# Shaping a nanobody interface with YedF

An arginine on the first strand of the target marked one edge of the site studied here, a surface of strands and loops flanked by helices bearing acidic side chains. The target was the sulfurtransferase-like selenium metabolism protein YedF from Actinomycetota, and the binder was a nanobody. All structures and binding outcomes were computational estimates, and none was measured.

Target sequence: MTKRILMTADHIGADDELGRVLARNFLYALARDPKPPVAVMLMHSAVRLACEGSGSLDDLKLLEESGVAVAACGTCLDYLGLKDQLAVGQVGTMLDGVSAMLGDEAVLTIR

Starting nanobody: QVQLQESGGGLVQAGGSLRLSCAASGNIHSISNFGWYRQAPGKEREFVAAISYDGSTRYADSVKGRFTISRDNAKNTVYLQMNSLKPEDTAVYYCASGFRTYWGQGTQVTVSS

Residues are numbered sequentially along each chain, not by an antibody scheme. Each trial mutated the working design, the best nanobody up to that point, and was compared with it.

## Trial 1

Ser52→Arg and Tyr53→Phe in CDR2 accompanied Phe99→Leu in CDR3. Ser52 had hydrogen-bonded to the target's Gln90 and Val91, Tyr53 had covered target residues 91–93, and Phe99 had rested on the target's Ala69, Ala71, Gln90, Gly92 and Asp96. The predicted change in binding was a large decrease. No reliable pose emerged, and no single mutation could be blamed.

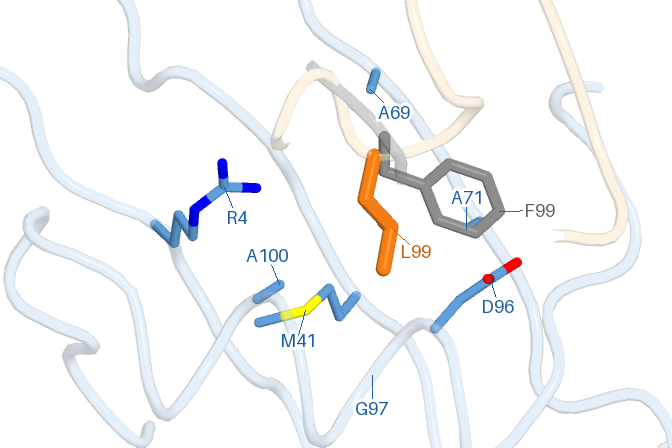
Phe99→Leu near the target's Ala69, Ala71 and Asp96, with the old side chain gray, the new one orange and target residues blue. Each close-up shows one of several predicted models, with close polar atoms joined by dashes; the text follows the consensus of the predictions, so the two can differ.

## Trial 2

Ser52→Arg returned with Gly98→Asp and Phe99→Tyr. Besides the serine and phenylalanine, this replaced a CDR3 glycine that grazed the target's Arg4, Asp96 and Ala100. With these mutations introduced, the modeled complex was much weaker. Its geometry was uncertain, although placing a carboxylate near the target's Asp96 may have contributed.

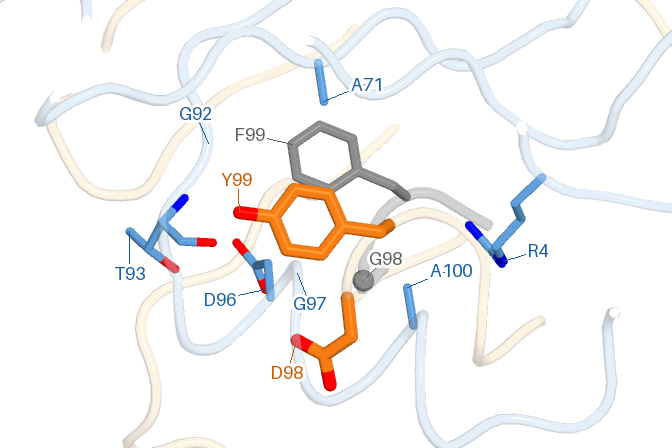
Phe99→Tyr and Gly98→Asp, laid onto the earlier pose, near the target's Arg4, Ala71 and Asp96.

## Trial 3

Ser30→Val and Ile31→Arg replaced CDR1 residues that skimmed the target's Asp96, while Phe99→Met removed the ring lying over its alanines. The combination appeared in modeling to impair binding severely. Val30 made no lasting contact and Arg31 only brushed the target's Thr93. Met99 reached the target's Met41 and Ala100 but left Ala69, Gln90 and Gly92, and CDR1 lost hydrogen bonds to Asp96. A flexible chain may have replaced the flat ring poorly.

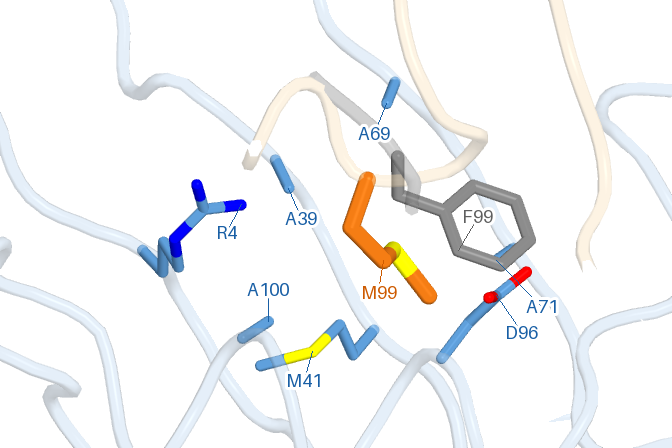
Phe99→Met among the target's Met41, Ala71, Asp96 and Ala100.

## Trial 4

Arg58→Phe altered a CDR2 residue that formed a salt bridge with the target's Glu64, hydrogen-bonded to its Ala87 backbone and lay against Val88 and Gly89. Bearing this substitution, the nanobody was predicted to bind far less strongly. It could not be placed with confidence, plausibly because phenylalanine supplies neither the charge nor the hydrogen bond.

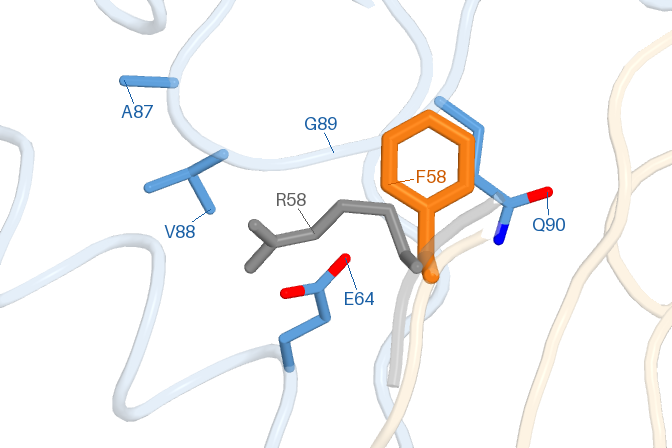
Arg58→Phe beside the target's Glu64, Ala87 and Val88.

## Trial 5

Ser32→Leu, Arg58→Leu and Tyr102→Phe removed polar groups that engaged, respectively, the target's Thr93 and Asp96, its Glu64, and its Ser99. The computed verdict was much worse. No dependable pose resulted, and any of the missing polar interactions could have mattered.

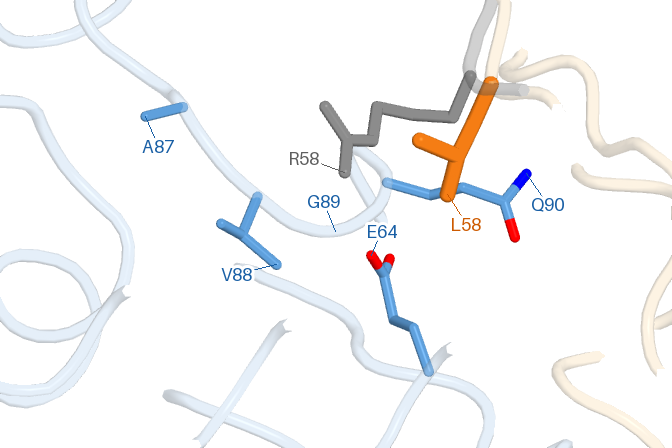
Arg58→Leu near the target's Glu64, Val88 and Gly89.

## Trial 6

Ala50→Ser, Ser56→Asn and Arg58→Ile changed CDR2 residues that sat against the target's Gln90, grazed its Val91 and paired with its Glu64, respectively. Predicted binding fell steeply. The complex was unresolved, as with the other hydrophobic replacements of Arg58, though the accompanying mutations may have shared responsibility.

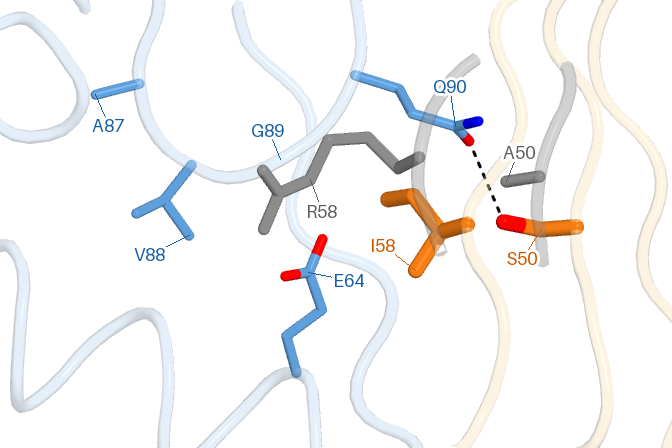
Arg58→Ile and Ala50→Ser near the target's Glu64 and Gln90.

## Trial 7

Ser30→His and Ile31→Leu, at the fringe near the target's Asp96, were joined by Arg100→Lys in CDR3. Arg100 had lain against the target's Val38 and Ala69 and hydrogen-bonded to its Gly67 backbone and Arg4. Once these were introduced, the modeled complex was tighter, and the variant became the working design.

Lys100 kept those contacts and added a hydrogen bond to the target's Val38 backbone, suggesting that its amine suited the exposed carbonyls. His30 made no consistent contact, and Leu31 touched the target only lightly. The binder's Asn33 bonded to the target's Gln90 and now held Asp96 through its backbone, while the binder's Tyr102 lost its hydrogen bond. The gain could not be assigned to one mutation.

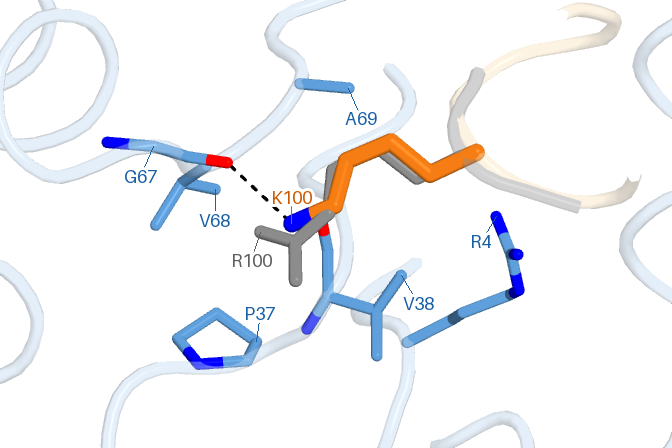
Arg100→Lys beside the target's Val38, Gly67 and Ala69.

## Trial 8

Arg58→Lys retained the positive charge that paired with the target's Glu64 and lay near its Lys61. In the model, it appeared to impair binding. Lys58 kept the salt bridge and met the target's Gln90, but lost the Ala87 backbone bond and the packing on Val88 and Gly89. Charge alone was apparently insufficient; arginine's broad guanidinium group could probably serve several partners at once.

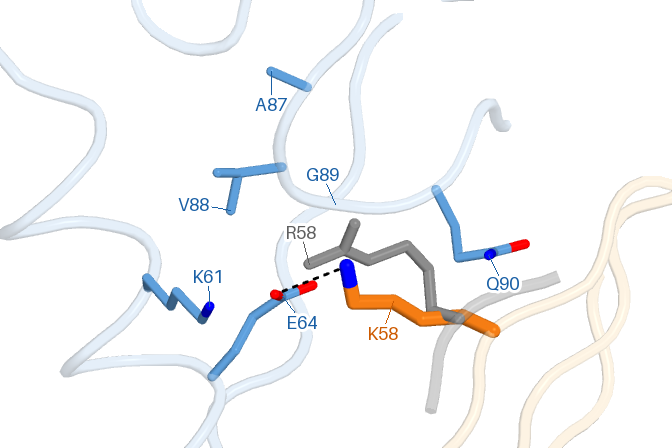
Arg58→Lys among the target's Lys61, Glu64, Ala87 and Gln90.

## Trial 9

Gly98→Ala added a methyl group where glycine had just grazed the target's Arg4, Asp96 and Ala100. So modified, the nanobody was expected to bind far less strongly. No credible pose was obtained, and glycine's sparse contacts did not explain so large an effect.

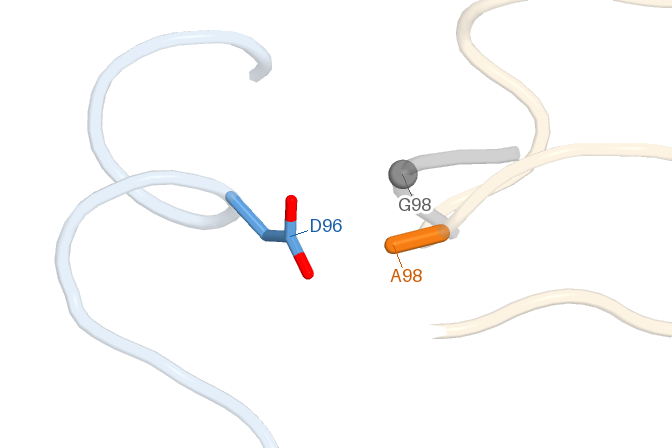
Gly98→Ala next to the target's Asp96.

## Trial 10

Phe99→Trp enlarged the ring resting on the target's Ala71, Gly92 and Asp96. The prediction was much worse. Trp99 kept the backbone hydrogen bond to the target's Arg4 and reached Met41 and Gly97, but left Asp96, while the binder's Asn33 lost its bond to Gln90. The indole probably fitted this patch less well and disturbed its neighbors.

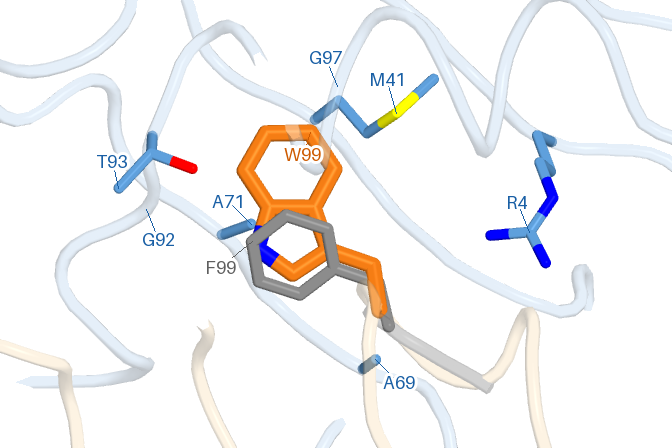
Phe99→Trp among the target's Met41, Ala71, Gly92 and Gly97.

## Trial 11

Ser32→Tyr, Asn33→Ser and Ser56→Lys were combined. Ser32 had hydrogen-bonded to the target's Asp96, Asn33 had linked its Gln90, Val91 and Asp96, and Ser56 had brushed its Val91. Computed binding showed a large decrease. Tyr32 exchanged the hydrogen bond for packing on the target's Leu95, Ser33 bonded to Val91 and Asp96 but not Gln90, and Lys56 remained marginal. Disruption of the CDR1 polar network was one possible cause.

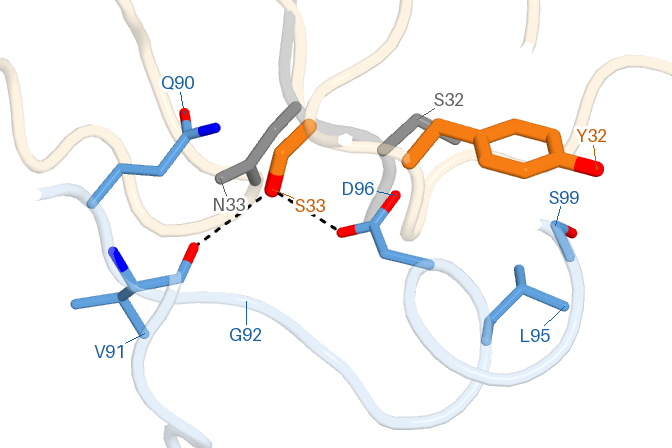
Asn33→Ser and Ser32→Tyr near the target's Gln90, Val91, Leu95 and Asp96.

## Trial 12

Tyr53→Leu removed the ring covering the target's Val91, Gly92 and Thr93. With leucine there, the predicted complex was much weaker. Leu53 made no sustained contact, and the binder's Asn33 and Ser52 also lost interactions. A flat ring probably suited the surface around the target's glycine better than a shorter, branched chain.

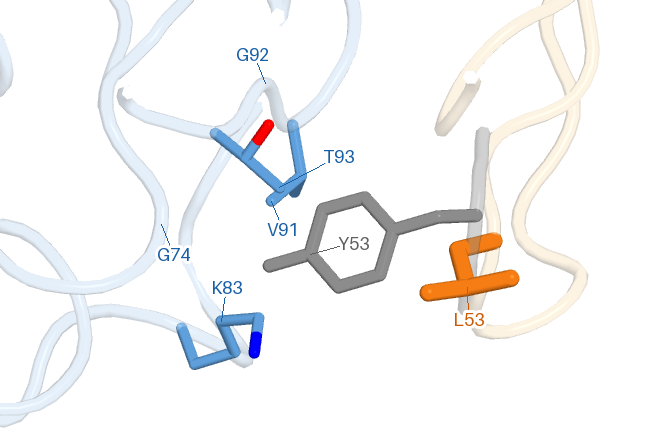
Tyr53→Leu over the target's Val91, Gly92 and Thr93.

## Trial 13

Gly98→Lys placed a long, basic side chain where glycine had made only glancing contact around the target's Asp96. As modeled, it appeared to enhance binding, and it was carried into the working design. Lys98 packed against that aspartate, and the binder's Phe99 regained contact with the target's Gln90. Although no salt bridge was seen, reach and complementary charge may have provided a benefit that alanine and aspartate could not.

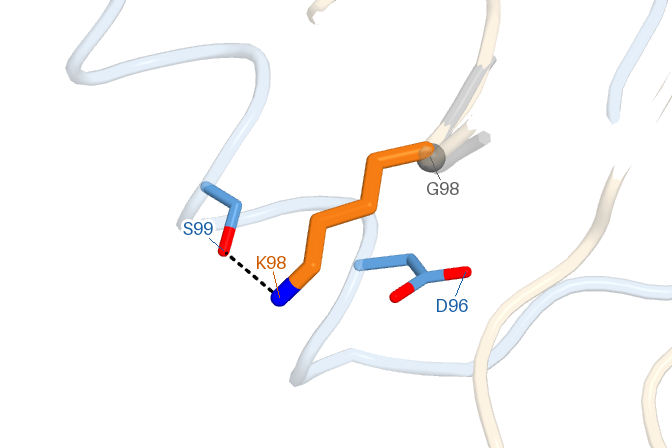
Gly98→Lys beside the target's Asp96 and Ser99.

## Trial 14

Leu31→Pro and Ser56→Arg changed residues lightly touching the target near Asp96 and Val91, while Tyr53→Arg replaced the ring over target residues 91–93. Carrying these substitutions, the nanobody was predicted to bind far less strongly. Pro31 drifted out of contact, Arg53 packed only on the target's Thr93, and the binder's Asn33 lost its bonds to Val91 and Asp96. A new bond from Arg56 to the target's Leu86 backbone apparently did not compensate.

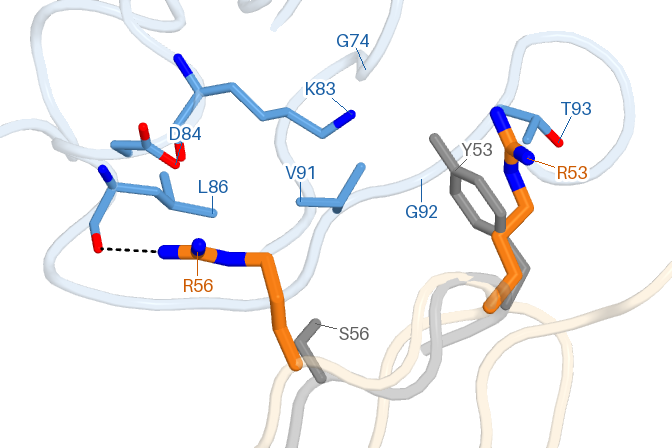
Tyr53→Arg and Ser56→Arg near the target's Leu86, Val91 and Thr93.

## Trial 15

Ser56→Ala removed a CDR2 hydroxyl that scarcely met the target's Val91. The computed result was much worse. Ala56 only brushed the target's Gln90, but the binder's Asn33 and Phe99 lost contacts with that glutamine, and its Ser52 lost the bond to the Val91 backbone. Ser56 may therefore have acted indirectly, by supporting the loop's shape.

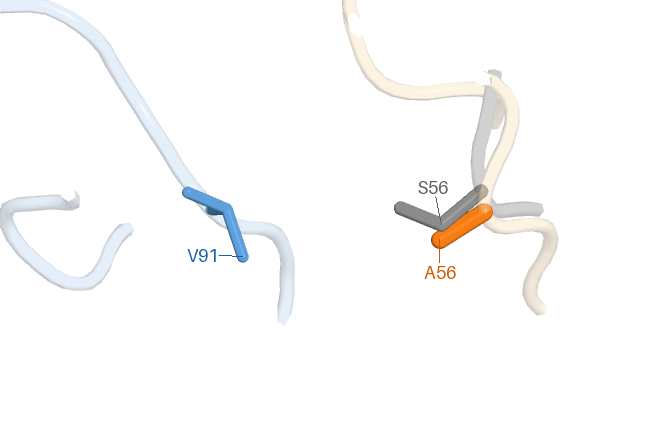
Ser56→Ala near the target's Val91.

## Trial 16

Asn33→Val, Ala50→Phe and Thr101→Tyr were made together. Asn33 and Ala50 had both contacted the target's Gln90, and Thr101 in CDR3 had hydrogen-bonded to its Arg4. Predicted binding dropped sharply. No trustworthy pose remained; lost hydrogen bonds and crowding around the glutamine were both possible reasons.

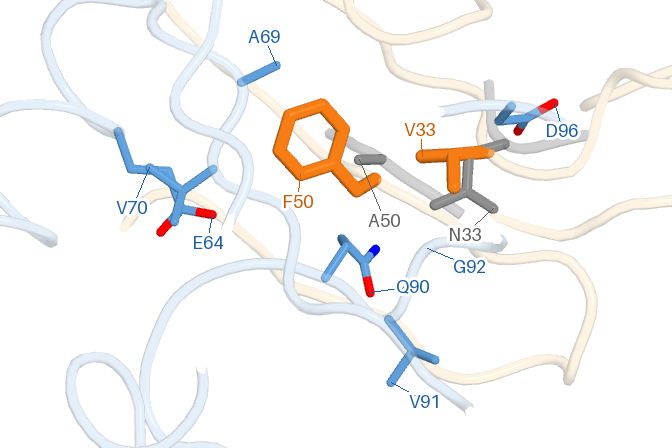
Asn33→Val and Ala50→Phe near the target's Gln90, Val91 and Asp96.

## Trial 17

Asp54→Glu lengthened a CDR2 residue grazing the target's Lys83, Arg58→Glu reversed the charge facing its Glu64, and Phe99→Tyr added a hydroxyl to the ring over its alanines. With these in place, the modeled complex was far weaker. Its arrangement was uncertain, but repulsion between Glu58 and the target's Glu64 was a likely contributor.

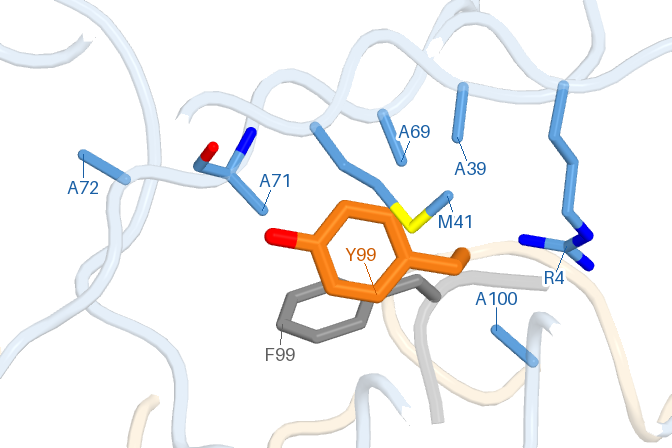
Phe99→Tyr, laid onto the earlier pose, near the target's Met41, Ala69 and Ala71.

## Trial 18

Ser32→Lys, Ala50→Leu and Ser52→Leu enlarged small residues contacting the target's Asp96, Gln90 and Val91, respectively. In modeling, the set appeared to impair binding greatly. No convincing pose formed, perhaps because these close contacts left little room and both serine hydroxyls were gone.

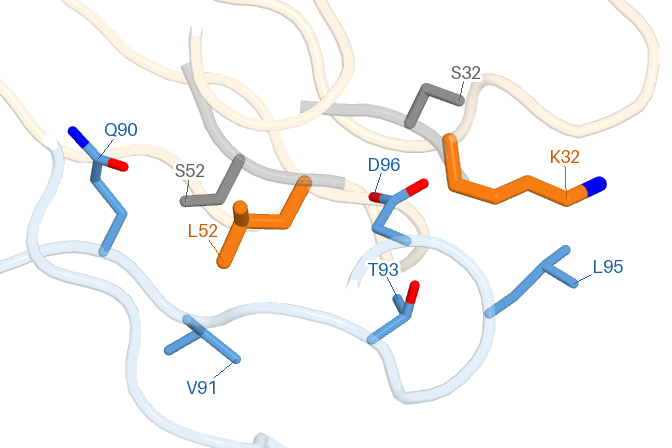
Ser52→Leu and Ser32→Lys near the target's Gln90, Val91 and Asp96.

## Trial 19

Ser32→Ala and Thr101→Ile removed hydrogen-bonding partners of the target's Asp96 and Arg4, while Phe99→His altered the ring over its alanines. Bearing these mutations, the nanobody was expected to bind much less strongly. It had no well-defined pose, and the lost hydroxyls could not be separated from the smaller, more polar ring as causes.

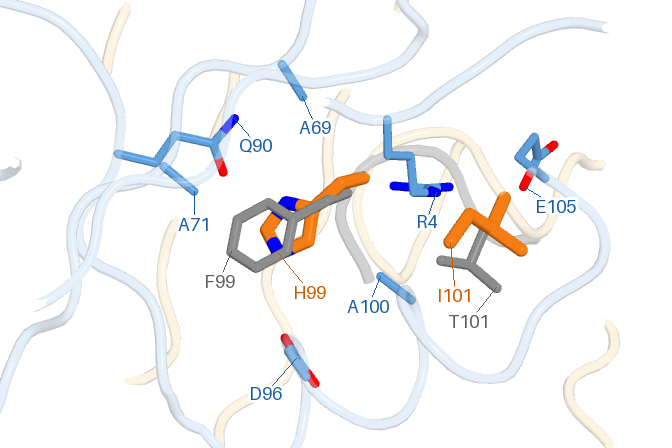
Phe99→His and Thr101→Ile, laid onto the earlier pose, near the target's Arg4, Ala71 and Asp96.

## The resulting design

The best design came from trial 13 and carried Ser30→His, Ile31→Leu, Gly98→Lys and Arg100→Lys. Its interface was modeled with confidence, and its predicted binding was far better than that of the starting nanobody.

Final sequence: QVQLQESGGGLVQAGGSLRLSCAASGNIHHLSNFGWYRQAPGKEREFVAAISYDGSTRYADSVKGRFTISRDNAKNTVYLQMNSLKPEDTAVYYCASKFKTYWGQGTQVTVSS

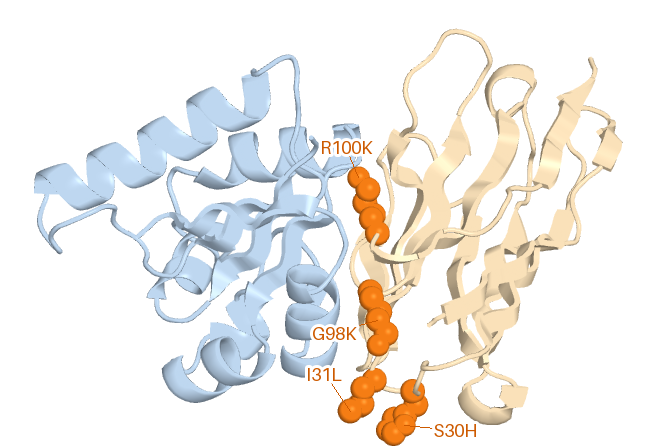
The final complex, with the target pale blue, the nanobody pale orange and side chains differing from the start shown as orange spheres.

## What the target asked of a binder

The predictions favored aromatic packing surrounded by precise polar contacts. The binder's Phe99 covered the patch around the target's Ala71, and Tyr53 covered target residues 91–93. Binder position 58 called for arginine, which engaged both the target's Glu64 and its Ala87 backbone. Lysine was favored at position 98, beside the target's Asp96, and appeared to suit position 100, facing its Val38 and Gly67 backbones, although that mutation was never tested alone.

Small residues at binder positions 32, 33, 50, 52 and 101 completed the interface, mostly through hydrogen bonds to the target's Asp96, Gln90, Val91 and Arg4. The case for keeping them rested on their contacts and on combined mutations. Single mutations argued more directly against tryptophan at 99, leucine at 53, phenylalanine or lysine at 58, and alanine at 56 or 98. The predictions also suggested avoiding acidic groups opposite the target's Glu64 and Asp96, and cautioned against treating a lightly contacting residue as free to change.